The target is an acyl carrier protein, a small, acidic, mostly helical protein of the kind that ferries growing acyl chains between enzymes. The site spans helices and an adjoining loop, where a hydrophobic patch is bordered by hydroxyl and carboxylate groups.

Target sequence: MTGTDGATTGALQDALAEVLNKDLPDLTPTTRLFGDLGLDSTSVIELLMALEDRLGLVIDPDELTPEAFETVGALTGYLDACRPGHEPAR

Starting binder, a nanobody (VHH): QVQLQESGGGLVQPGGSLRLSCAASGFTSDDYYDNWVRQAPGEGREWVSSISYDSGSTYYADSVKGRFTIARDNVKNTLYLLMDSLKSDDTAVYYCARLDLDALRENGRFVSWGQGTQVTVSS

In silico complex, binder last:
Amino acid sequence: MTGTDGATTGALQDALAEVLNKDLPDLTPTTRLFGDLGLDSTSVIELLMALEDRLGLVIDPDELTPEAFETVGALTGYLDACRPGHEPAR
Amino acid sequence: QVQLQESGGGLVQPGGSLRLSCAASGFTSDDYYDNWVRQAPGEGREWVSSISYDSGSTYYADSVKGRFTIARDNVKNTLYLLMDSLKSDDTAVYYCARLDLDALRENGRFVSWGQGTQVTVSS
């Protein structure tokens, strides 16, 4: 099964809504996490763990760059890249 | 980069208490958040708590609020998690993690993890 942008985008939207505890505007690939959505630095680890849970992946801190946190599109792309190379526990 | 080392895990009865420590050494930033994260057997990692470097802000997951307390000792450069009223659902490997805001701004490696310490709550 191909990893899907829809599933990753949906998980990201749900995780962001949970972490930010508010309704989100329409997200686009260029929507900025910190600047447009108001993501607080205090919530970064919380967001990463929520994404791991929702997507069934493990984020490697050596592979995570701040560039991935600039926009919704960048983070979606990073998360999609994590899924194709990930072997779930089984 | 900073090195993190957890300690204080162990076996405890339901309703018991335990204090975890995370000692930081090596390079350290002036602007960071420290976190506790846990991973139960067969589960993904769950964020537990965060604290700012100056202890001015603390945050907790709903599952632990009122039972766990995060704290820092800036003299010892040590992060703590005081766990009270422990339940079997709290059984997990507990990791500390540091989010380095200076590294984040400079497009560097901005999350560091410890090795983990096992907490087992067993009747």

Numbering runs sequentially along each chain and follows no antibody scheme. The binder's framework meets target Ile45, Met49 and Pro61, its CDR1 and CDR2 loops lie by Thr42, and CDR3 reaches from Ser41 to Phe69. All structures and binding outcomes here are computed predictions, not laboratory measurements. Each trial mutates the template, meaning the best design so far.

## Trial 1: Phe110Thr

Phe110 in the binder's CDR3 rests against target Leu64, Thr65, Pro66 and Phe69. The predicted interaction between the target and the Phe110Thr variant suffers. No reliable pose emerges, but threonine is probably too small and polar to cover the surface under the ring. The template keeps Phe110.

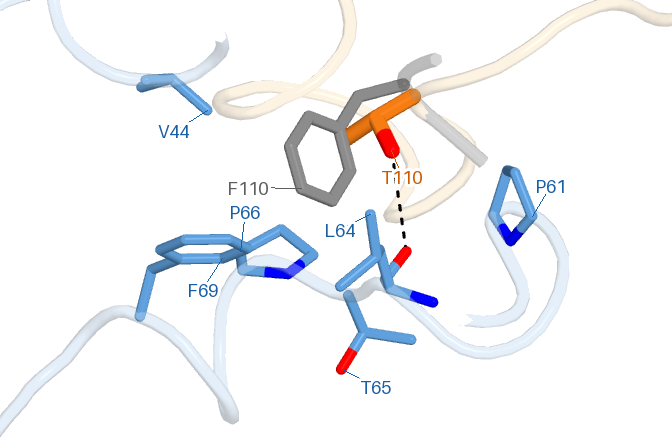
Phe110Thr near target Leu64, Thr65, Pro66 and Phe69, with the old side chain gray, the new one orange and target residues blue. Throughout, dashed lines are the polar contacts of just the one model drawn; the text goes by what most predictions agree on, which may be fewer bonds.

## Trial 2: Leu99Trp, Leu104Ile, Arg109Asn

In CDR3, Leu99 touches target Ser41 and Val44, Leu104 touches Phe34 and Pro66, and Arg109 forms a salt bridge with Asp62. With Leu99Trp, Leu104Ile and Arg109Asn, the binder is predicted to hold the target more loosely, and the template stands. The variant cannot be placed with confidence. Crowding by tryptophan is plausible, though no mutation is isolated.

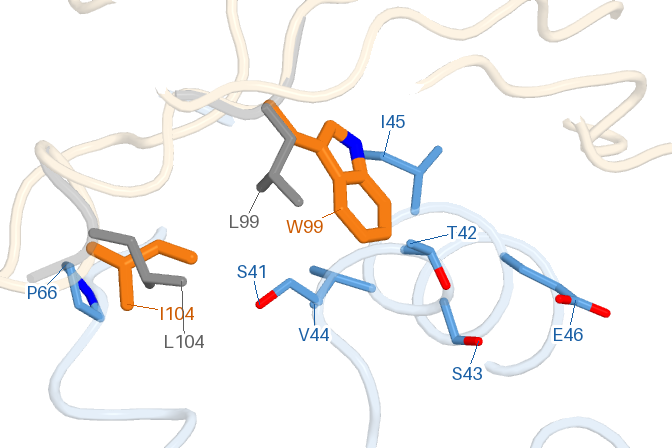
Leu99Trp and Leu104Ile, laid onto the template's pose, with target Ser41, Val44 and Pro66.

## Trial 3: Val111Ser

Val111 of CDR3 sits against target Ile45 and Pro61. Modelled binding by the Val111Ser variant trails that of the template, so valine stays. The new geometry is uncertain, but a hydroxyl between these nonpolar residues would presumably shed water without gaining a partner.

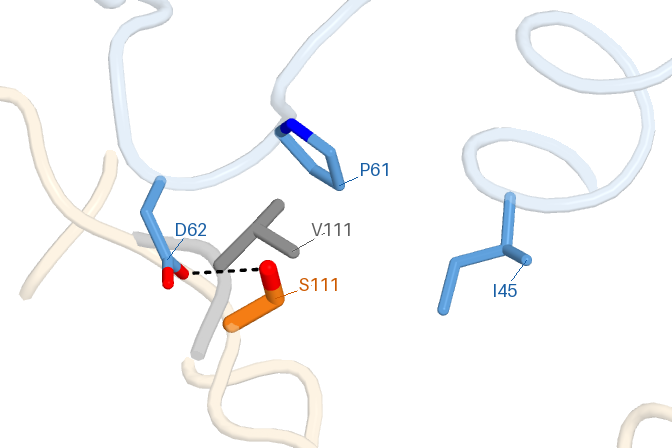
Val111Ser with target Ile45, Pro61 and Asp62.

## Trial 4: Leu99Lys

Binder Leu99, which contacts target Ser41 and Val44, now changes alone. The Leu99Lys mutation compromises predicted affinity and is dropped. There is no dependable pose to inspect, although the cost of burying a charge beside Val44 is a likely cause.

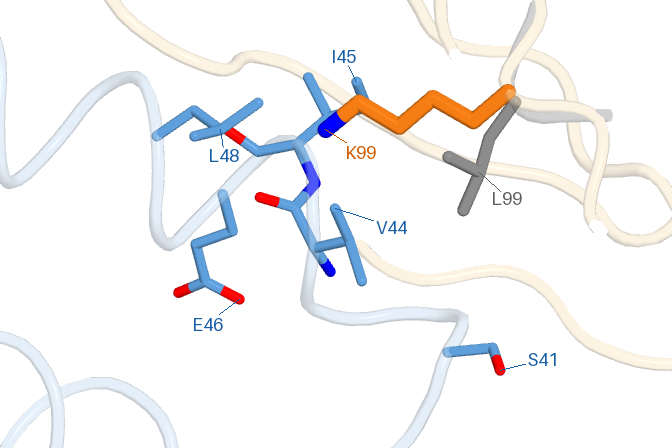
Leu99Lys, laid onto the template's pose, near target Ser41, Val44 and Ile45.

## Trial 5: Tyr59Lys

Tyr59 in CDR2 leans on target Thr42. In the Tyr59Lys variant, the computed association is far stronger, and this becomes the template. Lys59 forms a salt bridge with target Glu46 and hydrogen bonds to Ser43 and the Val19 backbone, while binder Ser50 now packs against Thr42. A flexible chain ending in a positive charge seems to suit this cluster of oxygen atoms much better than an aromatic ring does.

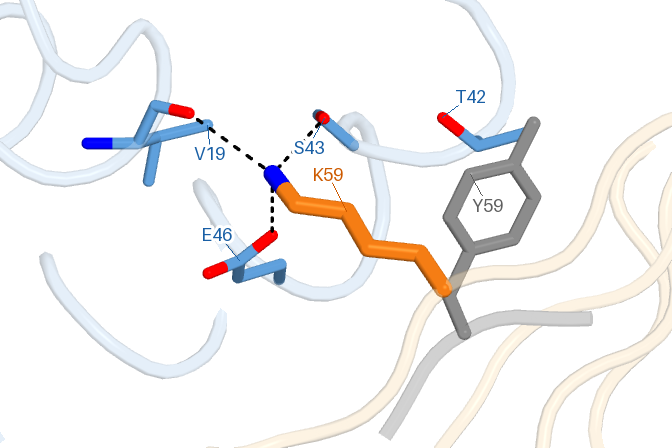
Tyr59Lys with target Val19, Thr42, Ser43 and Glu46.

## Trial 6: Lys59Tyr, Gly108Ser, Arg109Tyr

Binder Lys59 engages target Val19, Ser43 and Glu46; in CDR3, Gly108 grazes Pro66 and Arg109 pairs with Asp62. Given Lys59Tyr, Gly108Ser and Arg109Tyr, the binder is expected to bind far worse, leaving the template unchanged.

Tyr59 returns to target Thr42, Ser108 still only grazes Pro66, and Tyr109 lies along Asp62 to Thr65. Packing by binder Ser50 and Asn107 is lost. Trial 5 suggests that removing lysine accounts for much of the decline, though the other mutations may contribute.

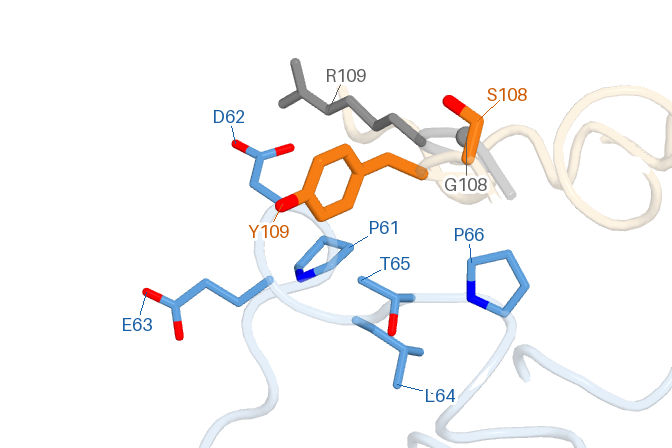
Arg109Tyr and Gly108Ser beside target Pro61 through Pro66.

## Trial 7: Asn35Ile

Asn35 in CDR1 contacts target Ile45. The predicted interaction between the target and the Asn35Ile variant suffers greatly, so asparagine is retained. No trustworthy pose results. Although Ile45 is hydrophobic, a branched neighbor may not fit here, or asparagine's amide may help organize the binder's own surface.

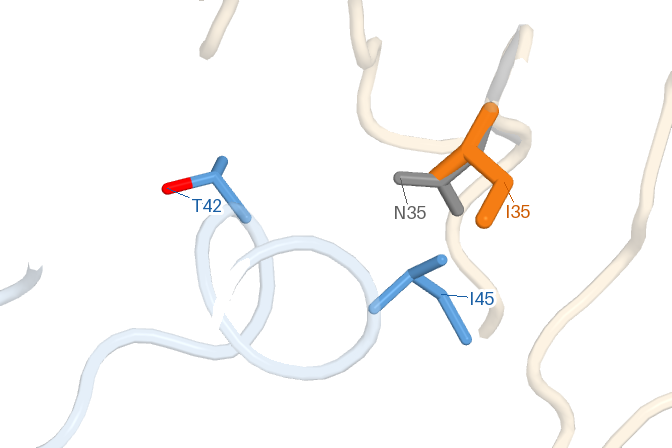
Asn35Ile, laid onto the template's pose, with target Thr42 and Ile45.

## Trial 8: Tyr33Val, Ser50Ile, Arg109Asn

Tyr33 in CDR1 covers target Ser41 and Thr42, Ser50 in CDR2 touches Thr42 and hydrogen bonds to its backbone, and Arg109 pairs with Asp62. With Tyr33Val, Ser50Ile and Arg109Asn, the binder is predicted to hold the target far more loosely, and none is kept. The pose is unresolved. Isoleucine lacks serine's hydroxyl and could crowd Thr42, but its effect cannot be separated from the others.

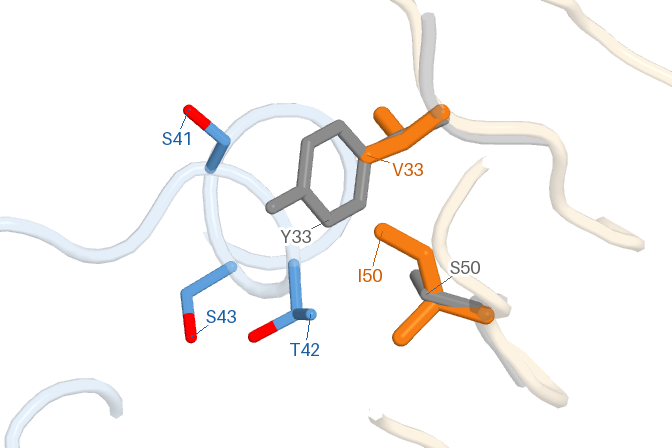
Tyr33Val and Ser50Ile, laid onto the template's pose, with target Ser41, Thr42 and Ser43.

## Trial 9: Lys59Asn, Asn107Leu, Arg109His

Binder Lys59 bonds with target Val19, Ser43 and Glu46, Asn107 in CDR3 touches Pro66 and hydrogen bonds to Glu67, and Arg109 pairs with Asp62. Modelled binding by the variant carrying Lys59Asn, Asn107Leu and Arg109His trails that of the template, which stands.

Asn59 keeps only the Ser43 hydrogen bond, Leu107 touches Pro66, and His109 packs against and hydrogen bonds to Asp62. Binder Val37 loses target Met49. The salt bridges to Glu46 and Asp62 are gone, and trial 5 points to the former as a likely cost.

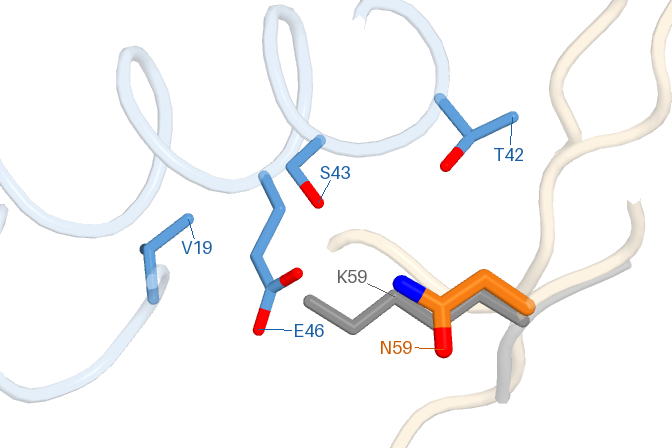
Lys59Asn with target Val19, Ser43 and Glu46.

## Trial 10: Tyr33Ile

Binder Tyr33 lies over target Ser41 and Thr42. The Tyr33Ile mutation boosts predicted affinity and enters the template. Ile33 touches the same residues, while binder Asn107 loses its packing against target Pro66. These contacts do not explain the gain.

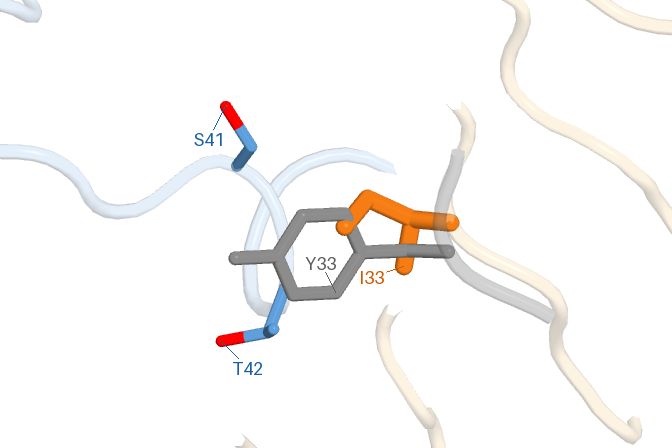
Tyr33Ile with target Ser41 and Thr42.

## Trial 11: Leu104Tyr, Asn107Gly, Gly108Lys

In the template's CDR3, Leu104 touches only target Pro66, and Asn107 and Gly108 make no lasting contact. With Leu104Tyr, Asn107Gly and Gly108Lys, the computed association is stronger, and all three are carried forward.

Tyr104 spans target Phe34, Pro66 and Phe69, whereas Gly107 and Lys108 merely brush Pro66. Binder Leu99 and Arg109 gain packing against Ser41 and Asp62, respectively. A ring settling among aromatic and proline rings is a plausible explanation, but altered loop flexibility or added positive charge near an acidic target could also matter.

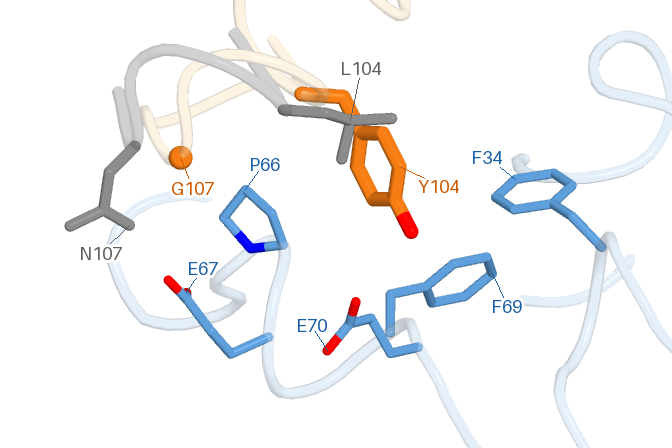
Leu104Tyr and Asn107Gly with target Phe34, Pro66 and Phe69.

## Trial 12: Gly107Pro

Binder Gly107 only skims target Pro66. Given Gly107Pro, the binder is expected to bind worse, so glycine stays. Pro107 finds no stable contact, and packing is lost between binder Leu99, Tyr104 and Arg109 and target Ser41, Phe34 and Asp62, respectively. Proline's restricted backbone may shift the CDR3 loop.

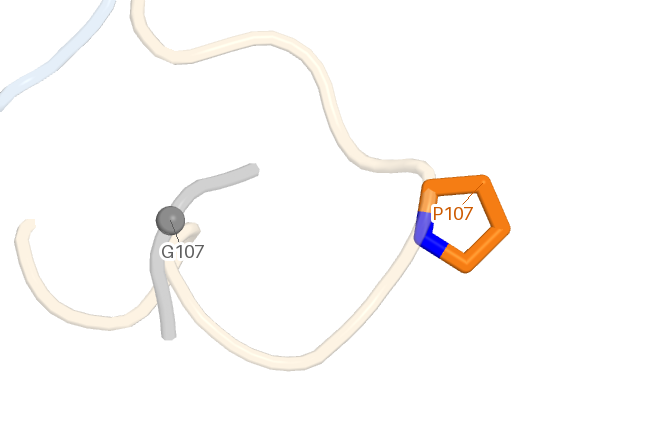
Gly107Pro, with the template laid onto the variant's pose and no target residue near enough to draw.

## Trial 13: Gly107Tyr

The same glycine, at the fringe of target Pro66, becomes tyrosine. The predicted interaction between the target and the Gly107Tyr variant is essentially unaffected, and the template stands. Tyr107 makes no persistent contact. Binder Leu101 trades target Ser41 for Pro66, Tyr104 trades Phe34 for Thr65, and Leu99 loses Ser41. The loop apparently adjusts to bulk here, suggesting that proline's drawback lies in its backbone.

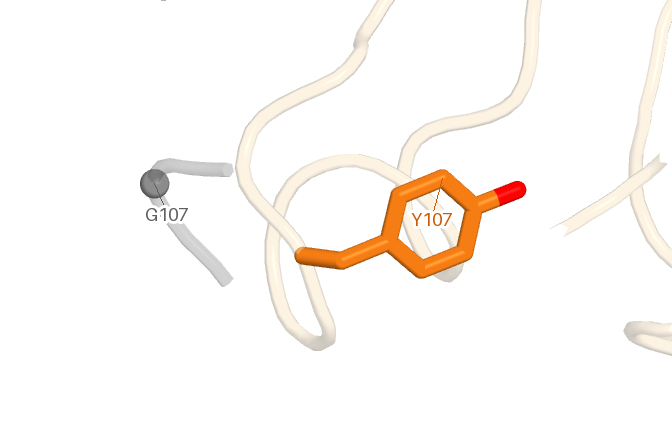
Gly107Tyr, with the template laid onto the variant's pose and no target residue in drawing range.

## Trial 14: Arg109Met

Binder Arg109 both packs against target Asp62 and forms a salt bridge with it. With Arg109Met, the binder is predicted to hold the target much as the template does, and arginine remains. Met109 preserves the packing without the charge. The salt bridge thus seems to add little, perhaps because water competes for both partners.

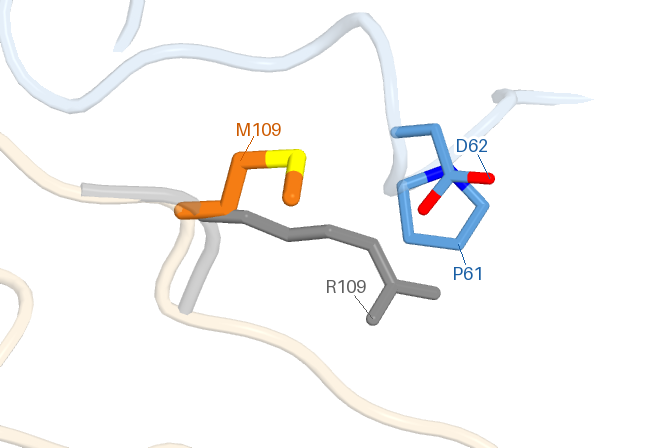
Arg109Met with target Pro61 and Asp62.

## Trial 15: Asn35Asp, Ser57Ile, Tyr104Asn

Binder Asn35 contacts target Ile45, Ser57 in CDR2 scarcely reaches Thr42, and Tyr104 covers Phe34, Pro66 and Phe69. Modelled binding by the variant carrying Asn35Asp, Ser57Ile and Tyr104Asn trails that of the template, which is retained.

Asp35 still meets Ile45 and Ile57 packs against Thr42, but Asn104 has no settled contact. Binder Leu99, Arg109 and Val111 also lose some packing. Uncovering the aromatic patch and placing a charge beside Ile45 are both possible causes.

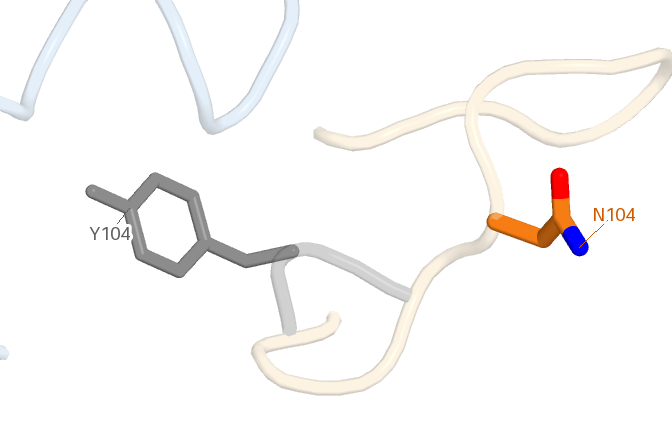
Tyr104Asn, with the template laid onto the variant's pose and no target residue close enough to show.

## Trial 16: Ile33Tyr

Binder Ile33, against target Ser41 and Thr42, reverts to tyrosine. The Ile33Tyr mutation leaves predicted affinity about the same, and the template keeps isoleucine. Tyr33 makes the same contacts, while binder Leu101 loses Ser41. Isoleucine's advantage in trial 10 may therefore depend on the CDR3 sequence, or partly reflect variation between predictions.

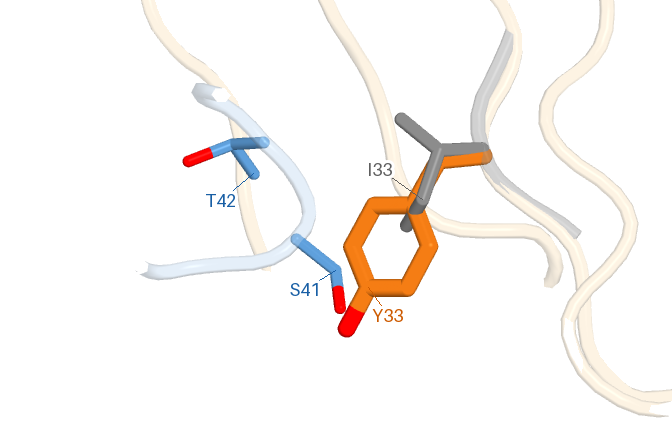
Ile33Tyr with target Ser41 and Thr42.

## The resulting design

The best design is the template from trial 11, which carries Tyr33Ile, Tyr59Lys, Leu104Tyr, Asn107Gly and Gly108Lys. It is predicted to bind far better than the starting nanobody, through a confidently modelled interface.

Final sequence: QVQLQESGGGLVQPGGSLRLSCAASGFTSDDYIDNWVRQAPGEGREWVSSISYDSGSTKYADSVKGRFTIARDNVKNTLYLLMDSLKSDDTAVYYCARLDLDAYREGKRFVSWGQGTQVTVSS

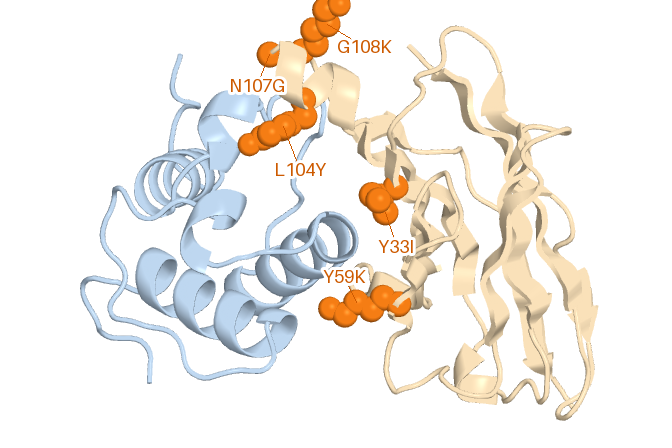
The whole final complex, with the target pale blue, the binder pale orange and side chains that differ from the start as orange spheres.

The predictions favor a binder with a hydrophobic center and a well-placed positive charge beside it. The clearest gain comes from lysine at binder position 59, facing target Glu46 and Ser43. In CDR3, they favor nonpolar side chains: Leu99 against target Val44, Phe110 against Leu64, Pro66 and Phe69, and Val111 against Ile45 and Pro61. An aromatic residue at binder position 104 also appears useful, though it is never tested alone. Framework Val37, Arg45, Trp47 and Trp113 surround target Met49, with Arg45 also pairing with Glu52, but alternatives there are untried.

The binder has some latitude in the predictions, accepting isoleucine or tyrosine at 33, glycine or tyrosine at 107, and arginine or methionine at 109. They favor keeping the small polar Asn35 and, less certainly, Ser50. They disfavor isoleucine at 35, lysine at 99, proline at 107, small polar residues at 110 or 111, and giving up the lysine at 59.